User: The target is the bacterial molybdopterin synthase catalytic subunit.

Target sequence: MFVLTTKAINEIEIPPLLKSLNNGGIVLFEGVVRNHNEGRAVRSLEYECFNEMAQLEGDAIINDAFLKFGIKHIYAIHRYGHLELGEVALRVAVSAPHRTEAFFVCQFVIDEIKRRVPIWKKEHYVEGASDWVACHSCGGPHP

Starting minibinder: GLTPEEIQEIIEQMEEIVAENEGNEEVERELAEIKARFERNKTARRFARRILRLFRRWVRALNQ

The two are predicted to dock like this:
């Protein structure tokens, strides 16, 4: 499942579906807002996305992971709008039979989100002007 | 980077897609959003060709 939200991700529970008795490996990744970018102190940041196209790409990434690895217990949630320091921008949770599969699928989903999903971030620096920056999750060209 | 002329050509291709989907308010609204973002976010313009490909893919998905 791929979810876009303006709500604080740390207040959102991971779906019970990830707690399968058939799966012995759970991997959780969180991308959080840092207090620095490129040597500059960051006050906060904002994500913008093309919601409909981002949702379609996110759903396609989850389906690709299922077709490639046979893993269906995948939850990805990306926040957009205004975020403060330490808030979660991206959470990816994977439940798989074993830890190796959980790690591979989690990495695949994160990398594909950053490569394919049309999301951009704008960092609001403590000093100086703000500007939109490309990021791995901003739907930019392939690395 | 893309020139202003290349960006305009890309926008025109999106406008053609909207014309092919006349009356579809979702498609019209999405193009309006894309154009607004290109006005305020120069970094988004750098990815205009990618956005065009995503827009085409999304419109095809709506029509299935």
């Amino acid at each position: 499942m791929f979810v876009l939200t303006t709500k604080a991700i740390n207040e959102i529970e991971i779906p019970p579906l990830l707690k399968s008795l058939n799966n012995g490996g759970i991997v959780l990744f969180e991308g959080v807002v840092r207090n620095h970018n490129e040597g500059r102190a960051v006050r906060s940041l904002e994500y913008e996305c093309f919601n409909e196209m981002a949702q379609l790409e996110g759903d396609a990434i989850i389906n690709d992971a299922f077709l490639k690895f046979g893993i269906k217990h995948i939850y990805a949630i990306h926040r957009y709008g205004h975020l403060e320091l330490g808030e979660v921008a991206l959470r990816v949770a994977v439940s798989a039979p074993h830890r190796t599969e959980a790690f591979f699928v989690c990495q695949f989903v994160i990398d594909e989100i950053k490569r394919r999903v049309p999301i951009w971030k704008k960092e609001h620096y403590v000093e100086g002007a703000s500007d939109w920056v490309a990021c791995h999750s901003c739907g930019g060209p392939h690395p | 980077g893309l020139t202003p002329e290349e960006i305009q050509e890309i926008i025109e291709q999106m406008e053609e897609i909207v014309a092919e989907n006349e009356g579809n308010e979702e498609v019209e609204r999405e193009l309006a959003e894309i154009k607004a973002r290109f006005e305020r976010n120069k970094t988004a313009r750098r990815f205009a060709r990618r956005i065009l490909r995503l827009f085409r893919r999304w419109v095809r998905a709506l029509n299935q």

All structures and binding changes here are computed by a model, not measured.

What happens on mutating the binder's isoleucine 51 to tyrosine?

Reply: The design is a far poorer predicted binder than the start. Ile51, in helix 3, rests against the target's Phe50 and Trp120. The mutant cannot be placed reliably, perhaps because tyrosine is too bulky to fit beside those rings.

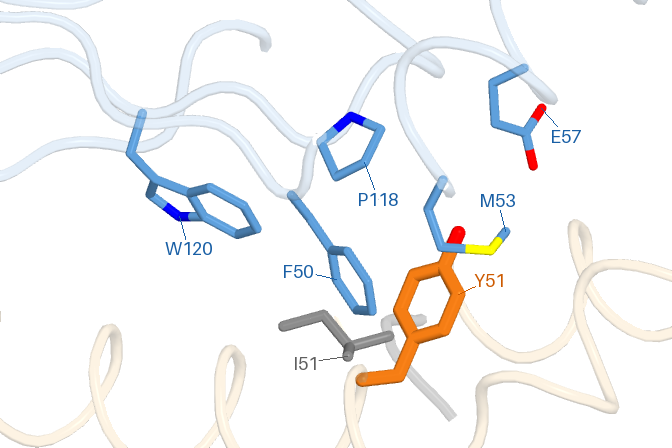
Isoleucine 51 to tyrosine, with the old side chain gray, the new one orange, and target residues including Phe50 and Trp120 blue. Throughout, dashed lines are the polar contacts of just the one model drawn; the text goes by what most predictions agree on, which may be fewer bonds.

User: What about asparagine 41 to glycine with threonine 43 to alanine?

Reply: This is about as good a predicted binder as the start, which stays. Loop position 41 lets go of target Trp132. Position 43, in helix 3, still touches Trp132 but loses a hydrogen bond to its backbone and contact with target Ala134. These interactions seem dispensable here.

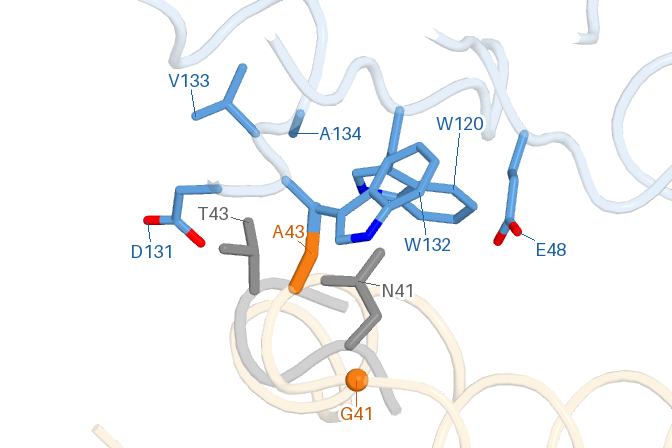
Asparagine 41 to glycine and threonine 43 to alanine, near target Trp132 and Ala134.

User: And arginine 57 to tyrosine?

Reply: That gives a poorer predicted binder. Arg57, in helix 3, forms a salt bridge with target Glu57. Losing the positive charge may be the cost, though the mutant's placement is uncertain.

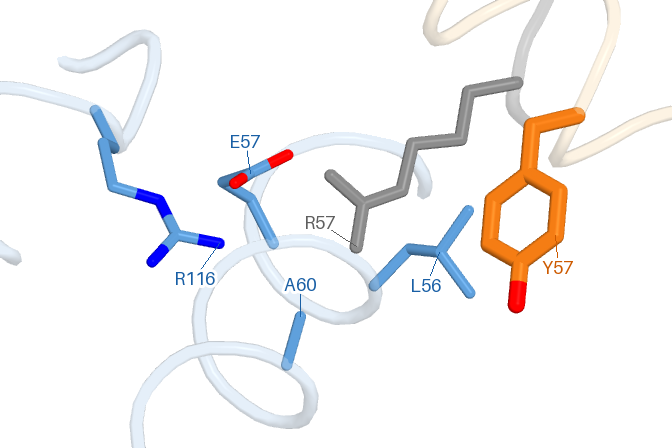
Arginine 57 to tyrosine, near target Glu57 and Arg116.

User: How does leucine 54 to glutamine fare?

Reply: It too is a poorer predicted binder. Leu54, in helix 3, lies against target Glu57 and Pro118. No dependable arrangement emerges for glutamine, whose polar amide probably suits the proline ring less well.

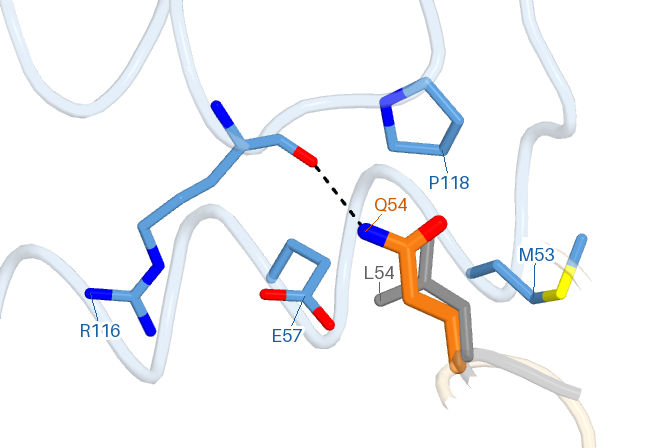
Leucine 54 to glutamine, near target Glu57 and Pro118.

User: What of threonine 43 to glutamate with phenylalanine 47 to glutamine?

Reply: The pair makes a better predicted binder and becomes the best design so far. Glu43 trades threonine's contacts with target Trp132 for Val133, keeping Ala134. Gln47, a turn along helix 3, keeps target Trp120 but leaves Ala134. The binder's Arg50 now meets target Arg116 and hydrogen-bonds to its backbone. Neither mutation can be credited alone.

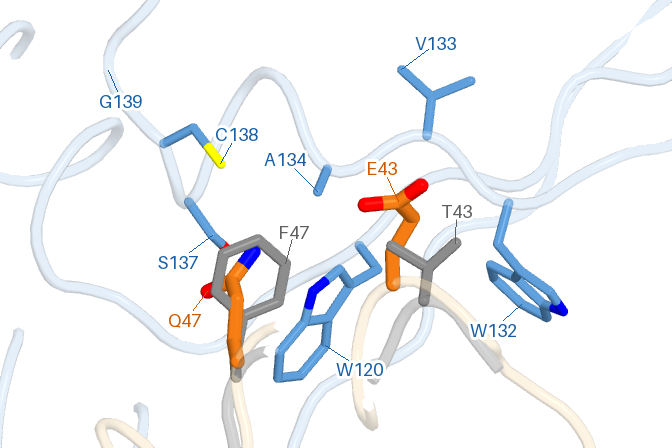
Threonine 43 to glutamate and phenylalanine 47 to glutamine, near target Trp120, Val133 and Ala134.

User: From there, glutamate 33 to serine with asparagine 41 to glutamate?

Reply: The result is a poorer predicted binder. Ser33, in helix 2, still touches target Phe50, and Glu41 adds a hydrogen bond to target Trp132. The binder's Glu30 gains target Met53, while its Arg37 loses a hydrogen bond to the target's Cys49 backbone. These mixed changes offer no clear cause.

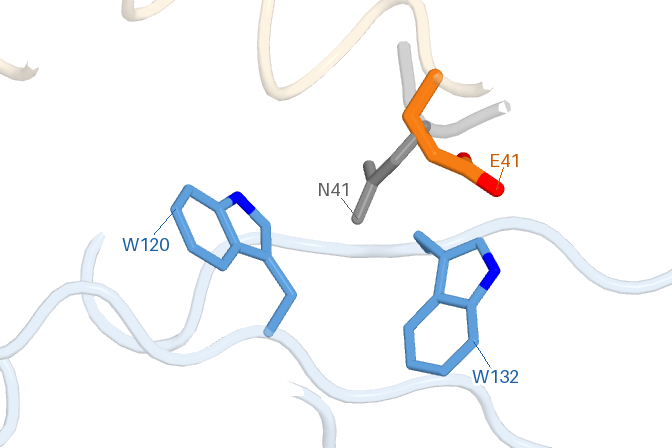
Asparagine 41 to glutamate, near target Trp120 and Trp132.

User: What does arginine 37 to glutamate do?

Reply: It yields a comparable predicted binder and is not kept. This helix 2 position stays on target Phe50, but loses the Cys49 hydrogen bond and swaps a salt bridge with target Glu48 for a like-charge encounter. Those polar contacts apparently matter little.

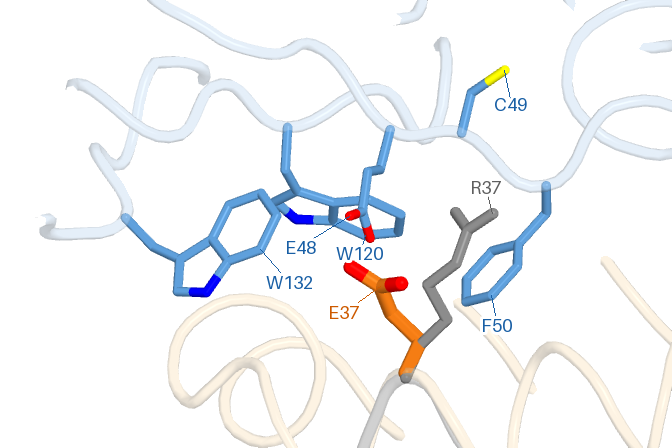
Arginine 37 to glutamate, near target Glu48, Cys49 and Phe50.

User: And tryptophan 58 to lysine?

Reply: A much poorer predicted binder results. Trp58, in helix 3, covers target Glu52, Met53 and Leu56. Slender lysine may not replace that broad surface, though there is no trustworthy structure to check.

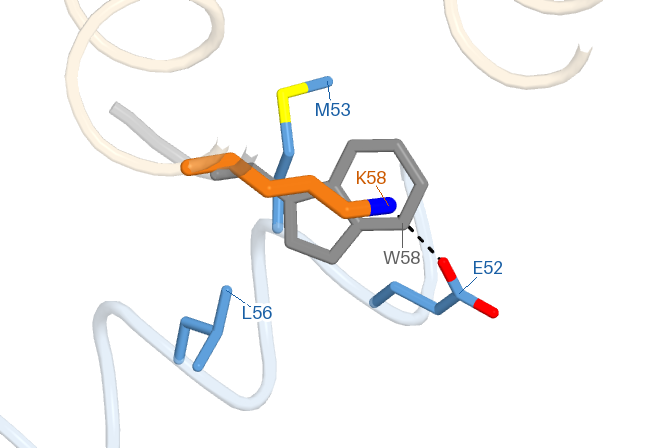
Tryptophan 58 to lysine, near target Glu52, Met53 and Leu56.

User: How about tryptophan 58 to arginine?

Reply: This is a better predicted binder, and it is carried forward. Arg58 keeps target Glu52 and Met53 but releases Leu56, and the binder's Leu54 gains Met53. The binder's Glu30 and Glu33 also lie near the like-charged Glu52. Given lysine's result, charge alone is an unlikely explanation; arginine's flat guanidinium group may pack more like a ring.

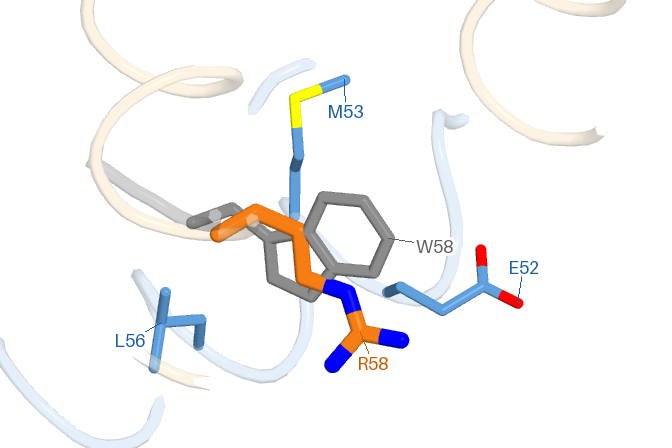
Tryptophan 58 to arginine, near target Glu52, Met53 and Leu56.

User: What about arginine 50 to isoleucine with phenylalanine 55 to leucine?

Reply: Against the best design so far, it is a far poorer predicted binder, with no settled position on the target. In helix 3, Arg50 hydrogen-bonds to the backbone of target Arg116 and Val117, while Phe55 only grazes target Met53. Isoleucine's side chain cannot make those bonds, a plausible cause that the pairing leaves unproven.

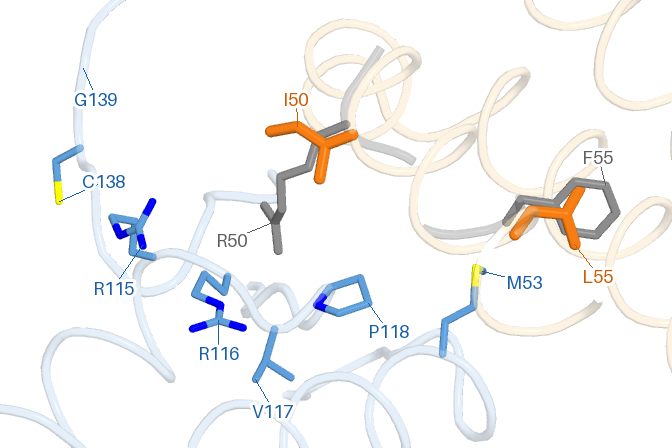
Arginine 50 to isoleucine and phenylalanine 55 to leucine, near target Met53, Arg116 and Val117.

User: And arginine 50 to aspartate with isoleucine 51 to methionine?

Reply: Again the design is a much poorer predicted binder, and its contacts are uncertain. Aspartate cannot donate arginine's hydrogen bonds, and flexible methionine may sit less snugly on target Phe50 and Trp120. Either could be responsible.

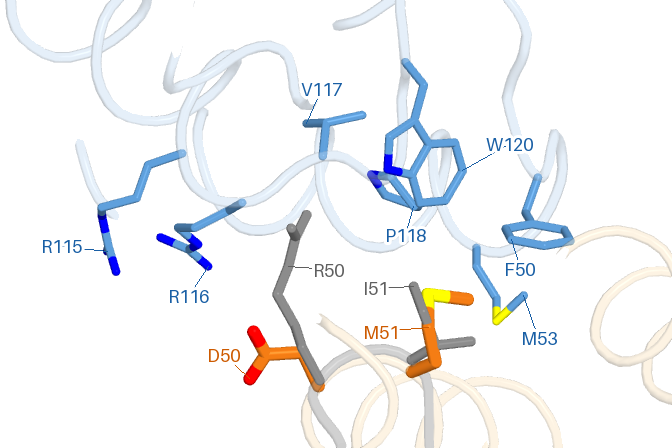
Arginine 50 to aspartate and isoleucine 51 to methionine, near target Phe50, Arg116 and Trp120.

User: What comes of lysine 42 to proline with arginine 57 to lysine?

Reply: They give a far better predicted binder, now the best design so far. Lys42 only brushes target Asp131, whereas Pro42 rests on Trp132 and may steady the start of helix 3. Lys57 keeps the salt bridge to target Glu57, remains near Arg116 and adds Leu56. The binder's Gln47 shifts from target Trp120 to Cys138, and its Arg50 loses packing against Arg116. Each mutation's share is unknown.

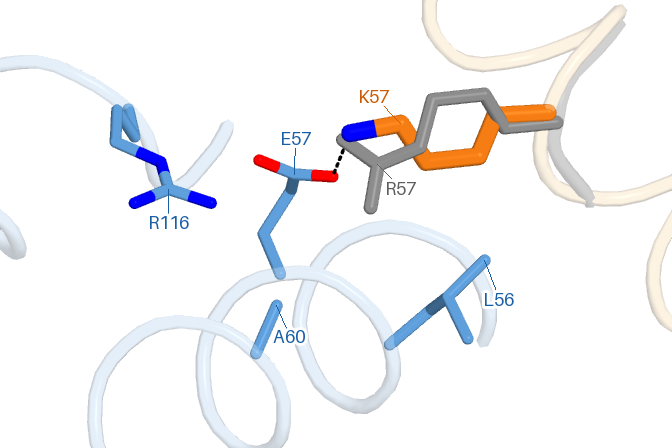
Arginine 57 to lysine, near target Leu56, Glu57 and Arg116.

User: Then asparagine 41 to tyrosine with alanine 61 to glycine?

Reply: That is a far poorer predicted binder. Position 41 moves from target Trp132 to Glu48 and Trp120, and among other shifts the binder's Arg40 loses its backbone hydrogen bond to Trp132. Gly61 gives up target Leu56 and may loosen helix 3. Both changes could contribute.

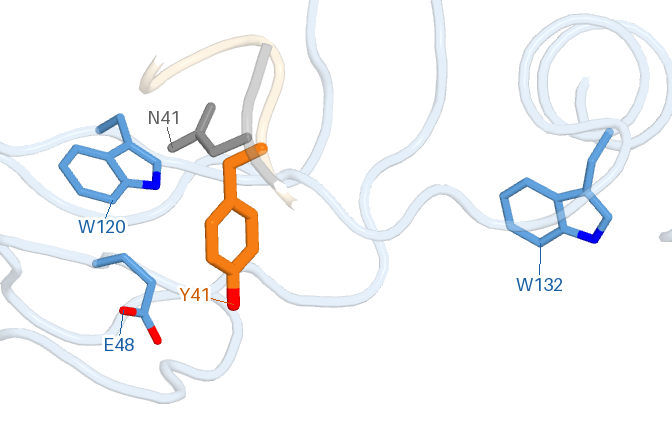
Asparagine 41 to tyrosine, near target Glu48, Trp120 and Trp132.

User: How do glutamate 30 to tyrosine and arginine 50 to asparagine fare?

Reply: Together they make a much poorer predicted binder. Tyr30, in helix 2, removes a like charge beside target Glu52 and hydrogen-bonds to Met53's backbone. Asn50 keeps the bond to target Arg116 and adds Gly139. These apparent gains leave the outcome unexplained, although the binder's Arg37 and Arg58 lose packing against target Glu48 and Glu52, respectively.

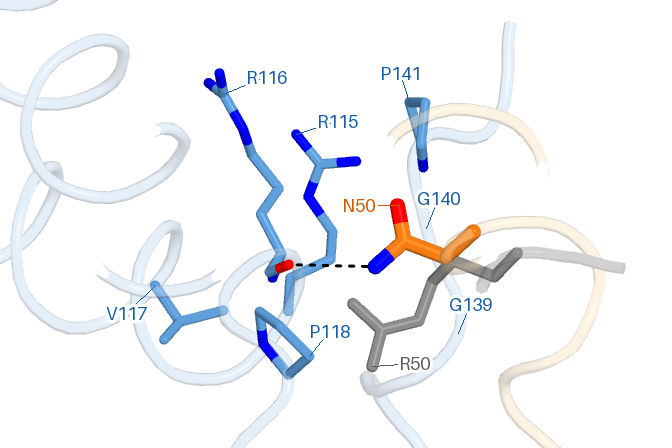
Arginine 50 to asparagine, near target Arg116 and Gly139.

User: And leucine 54 to isoleucine with arginine 58 to asparagine?

Reply: This is also a far poorer predicted binder. Ile54 retains target Met53, Glu57 and Pro118, but the shorter Asn58 keeps only Met53, and the binder's Glu30 and Ala61 lose packing against target Glu52 and Leu56, respectively. Reduced reach may matter, as may isoleucine's different branching.

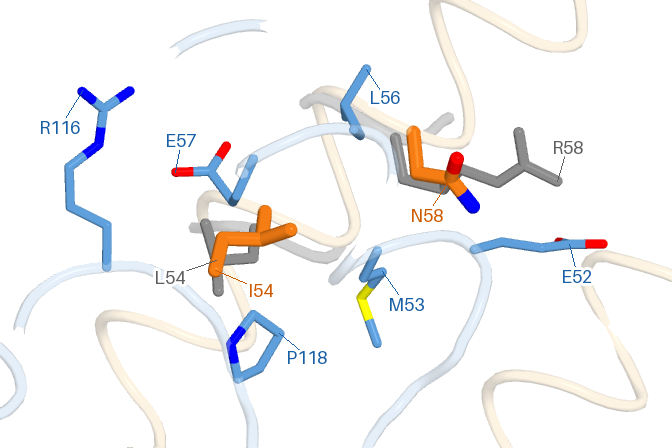
Leucine 54 to isoleucine and arginine 58 to asparagine, near target Glu52, Met53 and Pro118.

User: What about arginine 37 to glutamate with isoleucine 51 to leucine?

Reply: As a predicted binder it is essentially level with the best design so far, which stands. Glu37 again loses the bond to target Cys49 and sits near Glu48. Leu51 preserves contact with target Phe50 and Trp120, suggesting that a similar aliphatic side chain fits.

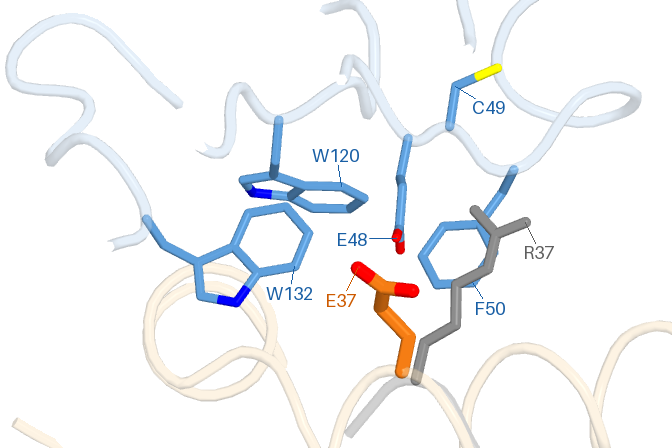
Arginine 37 to glutamate, near target Glu48, Cys49 and Phe50.

User: Which design is best overall, and what does this target want?

Reply: The best carries lysine 42 to proline, threonine 43 to glutamate, phenylalanine 47 to glutamine, arginine 57 to lysine and tryptophan 58 to arginine. It is a far better predicted binder than the start, with a confidently modelled interface.

Its sequence: GLTPEEIQEIIEQMEEIVAENEGNEEVERELAEIKARFERNPEARRQARRILRLFRKRVRALNQ

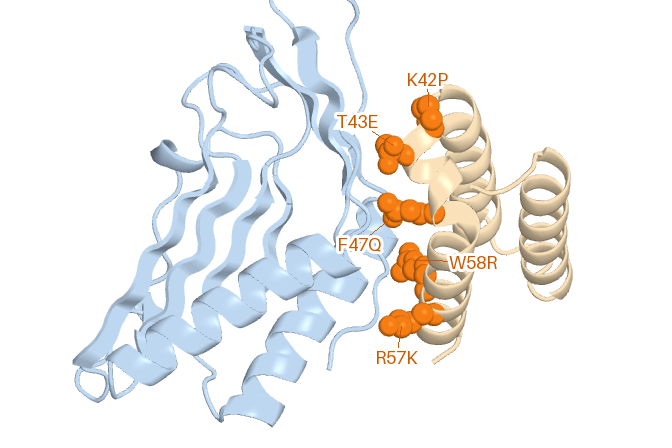
The whole final complex, with the target pale blue, the binder pale orange and side chains that differ from the start as orange spheres.

The predictions favor an aliphatic core on helix 3: isoleucine or leucine at 51 against target Phe50 and Trp120, and leucine at 54 against target Met53 and Pro118. Around it they favor long, positive side chains: Arg50 reaching the target's Arg116 backbone, Lys57 pairing with target Glu57, and arginine specifically at 58, against target Glu52 and Met53. The binder's Pro42, Glu43 and Gln47 suit the target loop from Trp132 to Cys138, though their support, like that for Arg50 and Lys57, comes from paired mutations. Binder position 37 tolerates charge reversal.

The predictions disfavor tyrosine at 51 or 57, glutamine at 54 and lysine at 58. With less certainty about the cause, they also disfavor replacing Arg50, or combining Tyr41 with Gly61, Ile54 with Asn58, or Ser33 with Glu41.